Designing a nanobody against a halobacterial winged helix protein

The nanobody covers a surface of helix and strand on its target, a winged helix DNA-binding domain-containing protein from Halobacteria. The helical part carries a cluster of acidic side chains among small residues, and the neighbouring strands offer hydrogen bonding partners.

Target sequence: MDLPPDLTLIHQPTRLQIMGLLYRNRDVSYTRIRDLLDLTDGNLASHAESLEDAGYIETRQAWTQSGFETRYRITQSGVSTFQTYLQELRQFLDEVESE

Starting nanobody: QVQLVESGGALVQPGGSLRLSCAASGFTFSNYTMRWYRQAPGKEREWVAAIIPGSGTTTYEDSVKGRFTISRDDARNTVYLQMNSLKPEDTAVYYCAAKGRYTGGMPPERLGQYHWGQGTQVTVSS

Here is the predicted structure of the unmutated complex.
Amino acid sequence: MDLPPDLTLIHQPTRLQIMGLLYRNRDVSYTRIRDLLDLTDGNLASHAESLEDAGYIETRQAWTQSGFETRYRITQSGVSTFQTYLQELRQFLDEVESE
Amino acid sequence: QVQLVESGGALVQPGGSLRLSCAASGFTFSNYTMRWYRQAPGKEREWVAAIIPGSGTTTYEDSVKGRFTISRDDARNTVYLQMNSLKPEDTAVYYCAAKGRYTGGMPPERLGQYHWGQGTQVTVSS
């Protein structure tokens, strides 16, 4: 499956999981993503940084009972690009299953 | 003291061009991702473009791709936004922002920290 270059950023196991989680939940804390996906801090931070560099997600600080926390939010660009990725994946599956 | 000062906002005609500048001080500019955002009246602030340190890789929001170019001059601690083929929908206050890159040992709560400028008004009138 040959993906357009902008979709190859999403077609990485960890980044796909992050995008999928944020696509469904819109805004999720750093800690929850890390724990749900069983990631190290460095792994999560690096992949999320790449997605943010591309404009697909953004970060912010929020107040909680225990202090500041980092939260991630999917952007409209991230939603649109992820939907295009899902369409490409669906097409690939159709092609494989028809042969 | 961290400061980001945008300049170059103006009134321009549709199809025109404009170059914004953002002068930075109070941090190690070469370690920071520089970003442009904009906020139109009654709308949320939205991301426009980013340029990462080192490689200088650039990324753009879809509606500005091919029309806007972000660049940086690390020697002058300045980031630029060249805006061509301007449209009325580009009318907004444009903000410069700086975000540090992740380094090992960085506390997770600092990953969401941005530094913001005061903004410069761009108006594209039909």

Residues are numbered sequentially along each chain, not by an antibody scheme. All structures and effects on binding described here are computed predictions, and none comes from an experiment. Each design is made from the best one so far, called the template, and compared with it.

Problem. Gln113, in the binder's CDR3 loop, only grazes target Gln61. What does Q113I do?

Solution. It is predicted to improve binding, and this design becomes the template. Ile113 rests against target Gln61, and binder Gly112 gains a backbone-to-backbone hydrogen bond with that same residue. Isoleucine favors an extended backbone, so it may help align the loop with the target strand.

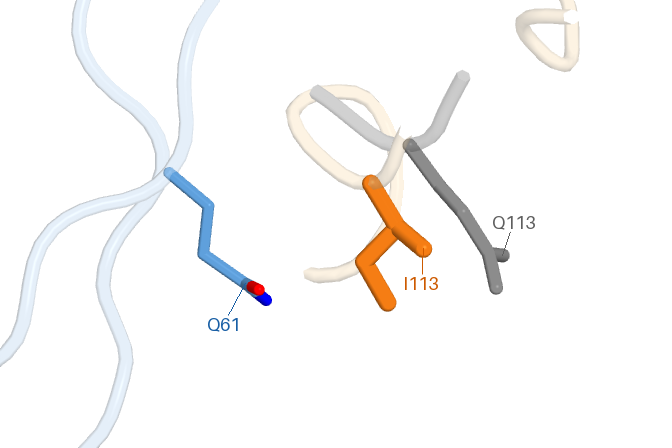
Q113I beside target Gln61, with the old side chain in gray, the new one in orange and the target in blue. Here and below, any dashes link polar atoms that lie close in one sampled model; only those that persist from model to model count as bonds in the text.

Problem. Binder Glu109, in CDR3, hydrogen bonds through its backbone to target Thr70. How does the charge reversal E109K fare?

Solution. It ranks far worse, and the nanobody cannot be placed reliably on the target. A backbone contact does not explain this sensitivity, though the glutamate may help hold the loop in shape.

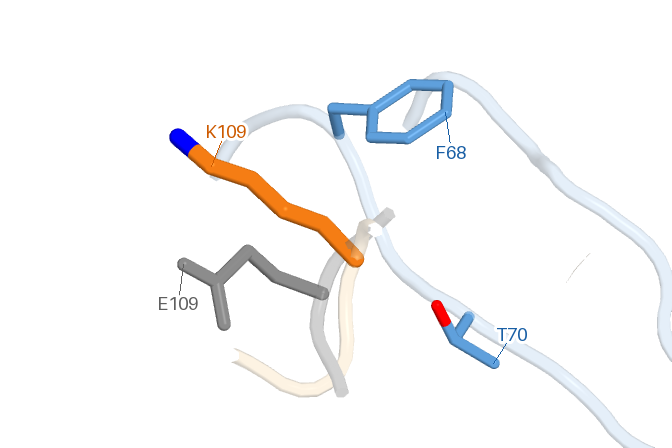
E109K with target Phe68 and Thr70.

Problem. In CDR3, Pro108 lies against target Tyr30 and Asp41 and bonds through its backbone to Thr70, while binder Ile113 contacts target Gln61. What follows from P108L/I113S?

Solution. The design is predicted to bind much more weakly. Leu108 keeps only the contact with target Tyr30, and Ser113 hydrogen bonds to target Gln61. Binder Tyr114 gains packing against target Thr59, but the backbone bonds from binder Glu109 and Gly112 to the target disappear. Either mutation could be loosening the loop's fit along the strands.

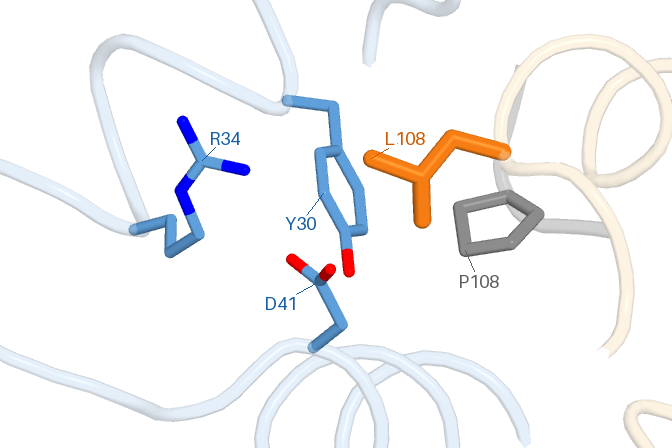
P108L with target Tyr30, Arg34 and Asp41.

Problem. Binder Arg35, in CDR1, makes only light contact with target Glu52 in this template. What happens with R35H?

Solution. It is expected to hurt greatly, and no dependable binding position emerges. Histidine is shorter and mostly neutral, so arginine's reach and charge near the acidic helix may matter more than its light contact suggests.

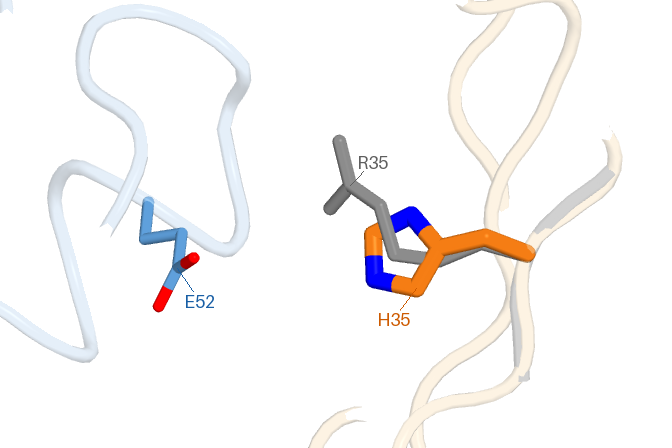
R35H laid onto the template's pose, near target Glu52.

Problem. Arg101 in CDR3 lies against target Glu49 and forms salt bridges with Glu49 and Asp53. Binder Gly112 pairs its backbone with that of target Gln61. What should we expect of R101S/G112H?

Solution. The pair is predicted to impair binding severely, leaving the arrangement of the complex uncertain. Serine cannot form salt bridges, and histidine may crowd the strand, but their effects cannot be separated here.

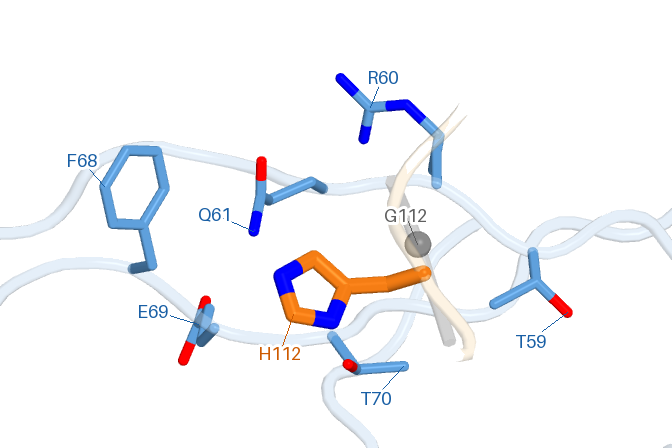
G112H overlaid on the template's pose, with target Thr59, Gln61, Phe68 and Thr70.

Problem. Tyr114 in CDR3 hydrogen bonds to the backbone of target Thr59. Where does Y114L rank?

Solution. It ranks far worse. Leu114 hardly reaches target Thr59, and binder Gly112 and Ile113 lose their hydrogen bond and packing, respectively, with target Gln61. Binder Arg35 gains packing and a salt bridge with target Glu52, apparently too little to compensate. The tyrosine may brace this stretch of the loop.

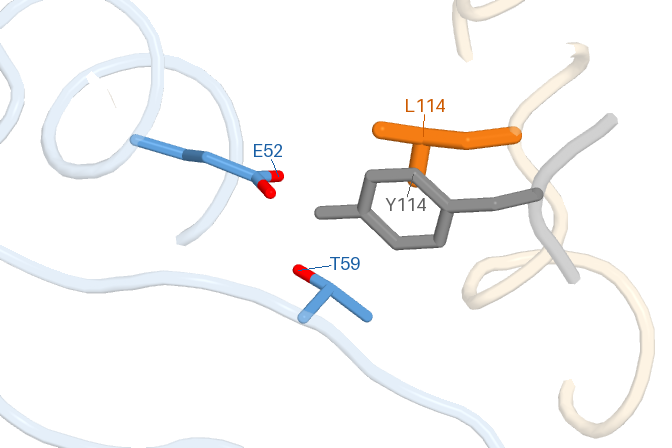
Y114L with target Glu52 and Thr59.

Problem. The binder's own Thr59, in CDR2, touches target Ala54, and binder Gly112 shares a backbone hydrogen bond with target Gln61. What comes of T59L/G112S?

Solution. It is predicted to be very harmful, with no trustworthy placement of the nanobody. Both mutations add bulk where space may be limited, and either could be responsible.

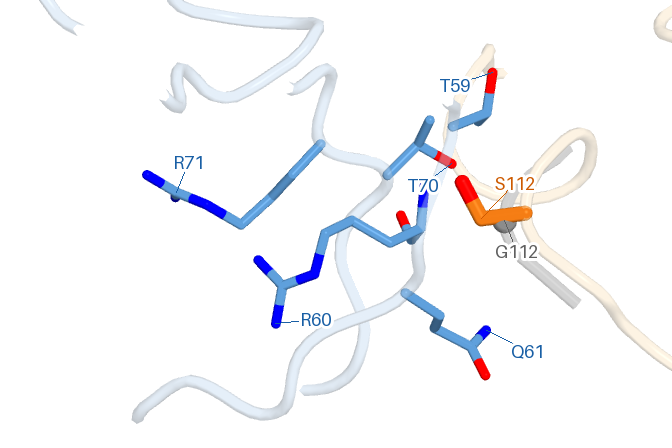
G112S superimposed on the template's pose, with target Thr59, Arg60, Gln61 and Thr70.

Problem. Binder Arg101 pairs with target Glu49 and Asp53, and the backbone of binder Glu109 bonds to target Thr70. How does R101V/E109H compare with the template?

Solution. Much weaker binding is predicted, and the complex has no well-defined geometry. Valine gives up the positive charge facing the acids, a plausible cost, although replacing Glu109 may contribute too.

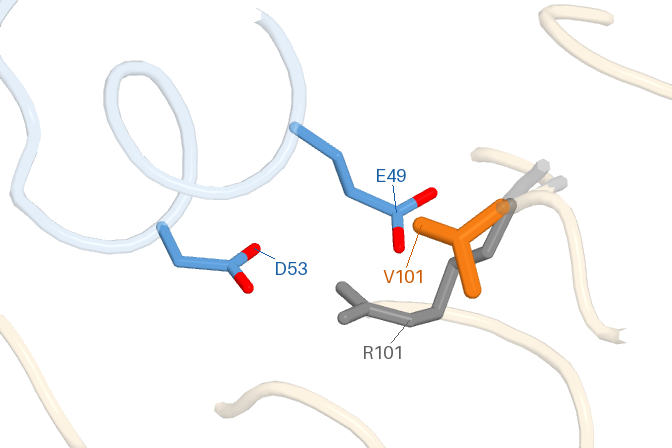
R101V laid onto the template's pose, facing target Glu49 and Asp53.

Problem. In CDR3, Lys99 contacts target Glu52 and Thr59, forming a salt bridge with the glutamate. Binder Tyr102 covers target Gly42 and Ala45 and bonds through its backbone to Glu49. What is the effect of K99H/Y102V?

Solution. The design ranks far worse, and its contacts cannot be assigned reliably. Histidine probably gives up the salt bridge, while valine offers less surface than an aromatic ring. The share of each is unknown.

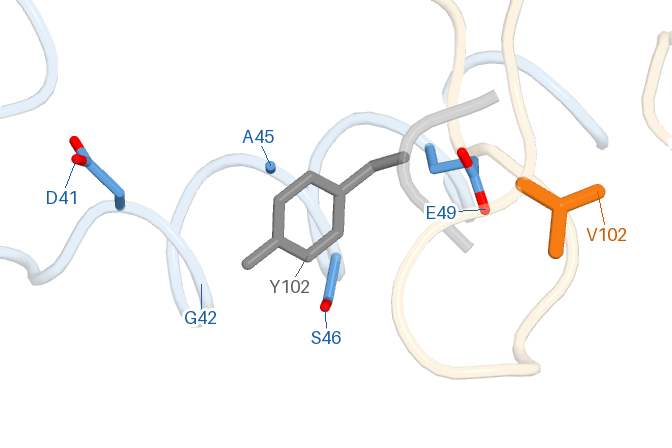
Y102V overlaid on the template's pose, with target Gly42, Ala45 and Glu49.

Problem. Binder Tyr102 sits over target Gly42 and Ala45, and binder Pro108 meets target Tyr30 and Asp41. What does Y102N/P108G do?

Solution. It is expected to hurt badly, and no convincing complex is found. Losing both rings may cost packing, and glycine may make CDR3 more flexible, but neither mutation is tested alone.

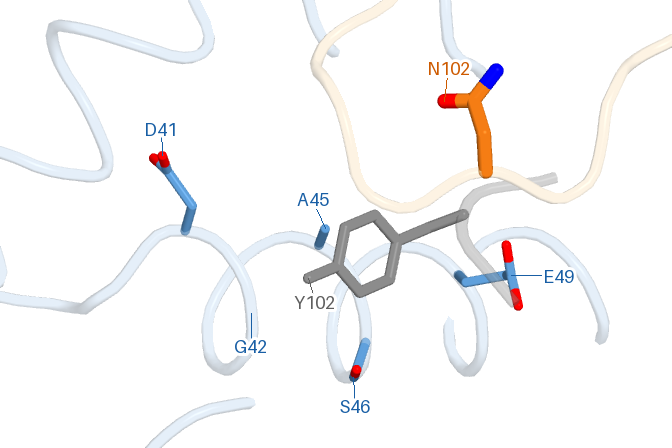
Y102N superimposed on the template's pose, with target Gly42, Ala45 and Glu49.

Problem. In CDR3, Gly100 has no consistent contact with the target, while Thr103 touches target Glu49 and hydrogen bonds to it through backbone and side chain. What happens with G100E/T103Y?

Solution. The design is predicted to bind more tightly and becomes the template, with Q113I retained. Glu100 only brushes target Glu49, and Tyr103 makes no lasting target contact. The contacts do not explain the gain, and neither mutation can take the credit alone.

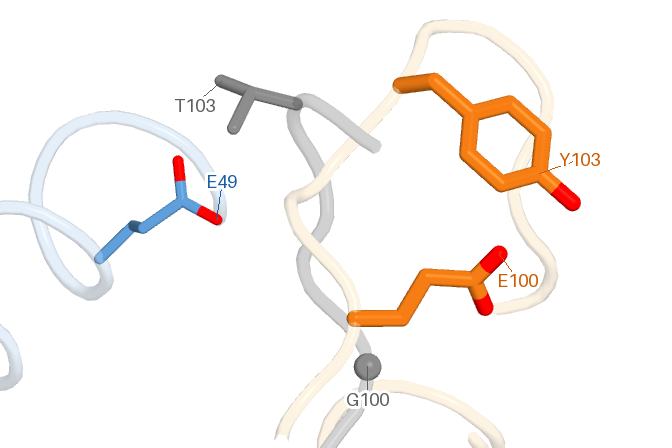
G100E/T103Y near target Glu49.

Problem. Ile52 in CDR2 rests against target Asp53. How does I52Y fare?

Solution. It is predicted to impair binding greatly. Tyr52 keeps the contact and adds a hydrogen bond to target Asp53, which also gains a salt bridge from binder Arg35. However, binder Thr59 leaves target Ala54, and binder Leu111 loses its backbone bond to target Thr59. The larger ring may push the nanobody out of its seat.

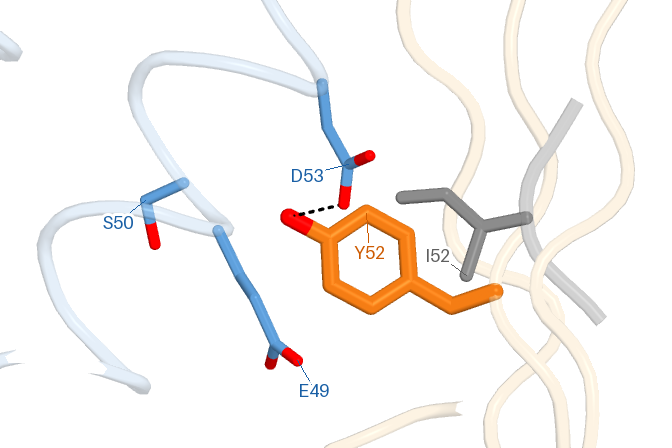
I52Y with target Glu49, Ser50 and Asp53.

Problem. In the present template, binder Tyr114 hydrogen bonds to target Glu52 and lies against target Thr59. What does Y114L do in this setting?

Solution. It ranks worse. Leu114 holds no stable contact with the target, probably because it lacks tyrosine's length and hydroxyl group.

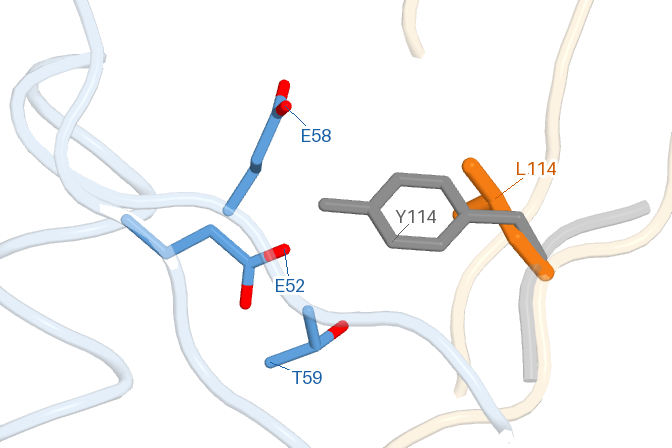
Y114L with target Glu52, Glu58 and Thr59.

Problem. Binder Thr59 contacts target Asp53 and Ala54 and hydrogen bonds to the Asp53 backbone. Binder Arg101 forms salt bridges with target Glu49 and Asp53. What follows from T59I/R101H?

Solution. The combination is predicted to be very harmful. Ile59 keeps the packing without the hydrogen bond. His101 touches and hydrogen bonds to target Glu49 but forms no salt bridge, and binder Leu111 loses contact with target Thr70. The missing polar interactions are a likely cause, at either position or both.

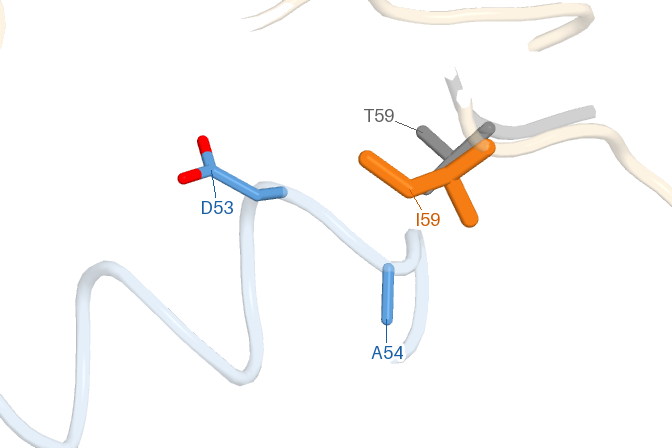
T59I with target Asp53 and Ala54.

Problem. Thr33 in CDR1 is just within reach of target Asp53. What should we expect of T33K?

Solution. It is predicted to bind far more weakly. Lys33 lies against target Glu49 and forms salt bridges with Glu49, Glu52 and Asp53, but binder Arg101 loses its packing and salt bridges there. The lysine seems to compete for partners that the arginine already serves, so a new salt bridge has to be weighed against what it displaces.

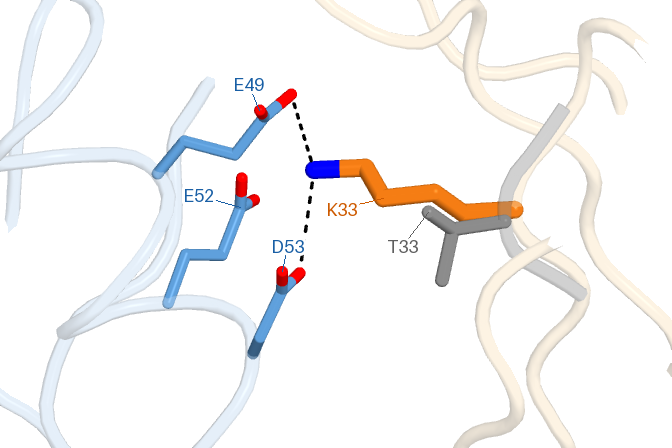
T33K with target Glu49, Glu52 and Asp53.

Problem. Binder Tyr114 offers a hydrogen bond to target Glu52 and packing to target Thr59. Where does Y114S leave the design?

Solution. The mutation is expected to hurt. Ser114 has no persistent target contact. Binder Glu109 and Leu111 lose backbone bonds to target Thr70 and Thr59, respectively, and Leu111 also loses its packing with Thr70, although binder Glu44 gains a salt bridge to target Arg73. Taken with the leucine designs, this suggests that neither a short polar side chain nor a hydrophobic one can stand in for tyrosine.

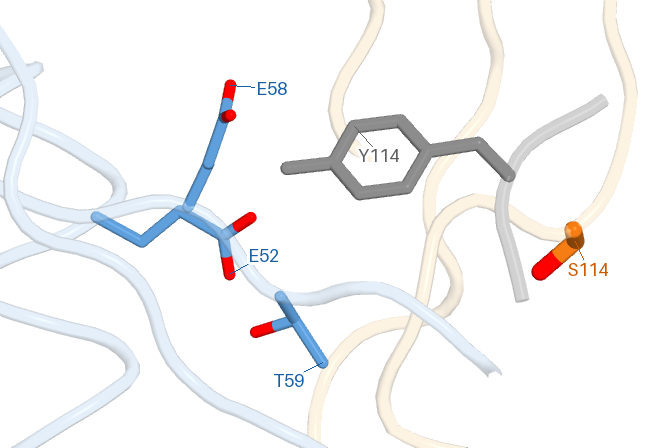
Y114S with target Glu52, Glu58 and Thr59.

Problem. Binder Tyr102 covers target Gly42 and Ala45, with its backbone bonded to Glu49. What is the effect of Y102R?

Solution. It ranks worse. Arg102 keeps the backbone bond, touches target Ala45, Ser46 and Glu49, and adds a hydrogen bond to Ser46 and a salt bridge with Glu49. The Gly42 contact is lost. A flat ring probably suits this patch of small residues better than a flexible charged chain does.

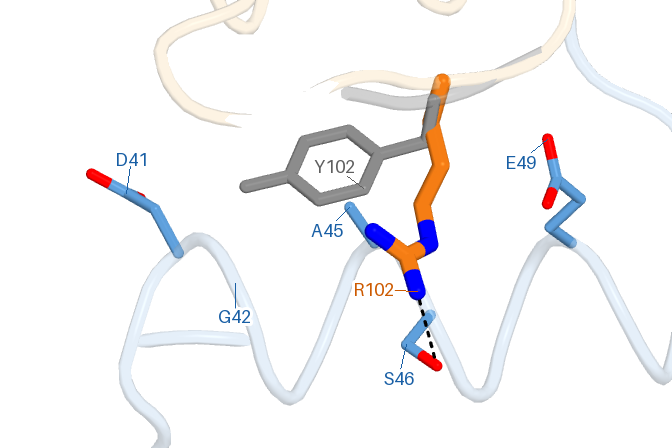
Y102R with target Gly42, Ala45, Ser46 and Glu49.

Problem. Binder Arg101 lies along target Glu49 and pairs its charge with Glu49 and Asp53. What comes of R101Y?

Solution. It is predicted to impair binding severely, and the nanobody's position becomes uncertain. This single mutation isolates Arg101, and the loss of its salt bridges is a likely reason that fits every replacement tried there.

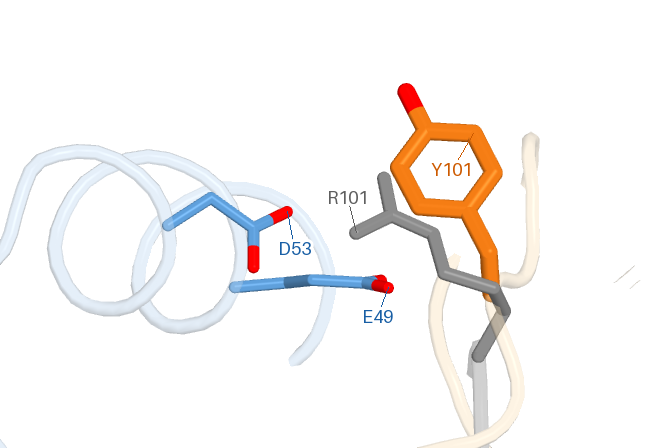
R101Y with target Glu49 and Asp53.

The best design overall carries G100E/T103Y/Q113I. It ranks far better than the starting nanobody, and its interface is predicted with confidence.

Final nanobody: QVQLVESGGALVQPGGSLRLSCAASGFTFSNYTMRWYRQAPGKEREWVAAIIPGSGTTTYEDSVKGRFTISRDDARNTVYLQMNSLKPEDTAVYYCAAKERYYGGMPPERLGIYHWGQGTQVTVSS

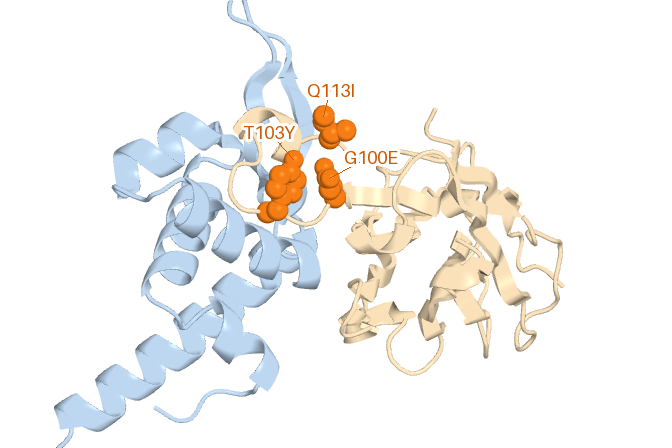
The whole final complex, with the target in pale blue, the binder in pale orange and the side chains that differ from the start as orange spheres.

What, then, does this target want from a binder? At the acidic helix, the predictions favor long, positively charged side chains in particular places: binder Arg101 facing target Glu49 and Asp53, and binder Lys99 and Arg35 by target Glu52. They favor tyrosine at binder position 102, over target Gly42 and Ala45, and at position 114, reaching target Glu52 and Thr59. Binder Ile52, Thr59 and the untested framework residue Trp47 cover target Asp53 to Gly55.

Along the strands, the predictions favor preserving the backbone hydrogen bonds of binder Pro108, Glu109, Leu111 and Gly112, with isoleucine at position 113 against target Gln61. Binder Glu100 and Tyr103 are favored as a pair, for reasons that remain unclear. The case for binder Thr59, Lys99, Pro108 and Gly112 is less direct, since they change only in combination, and Leu111 is never varied. The predictions argue against a bulky ring at binder position 52, a competing lysine at 33, a charge reversal at 109, and trading established contacts for extra salt bridges.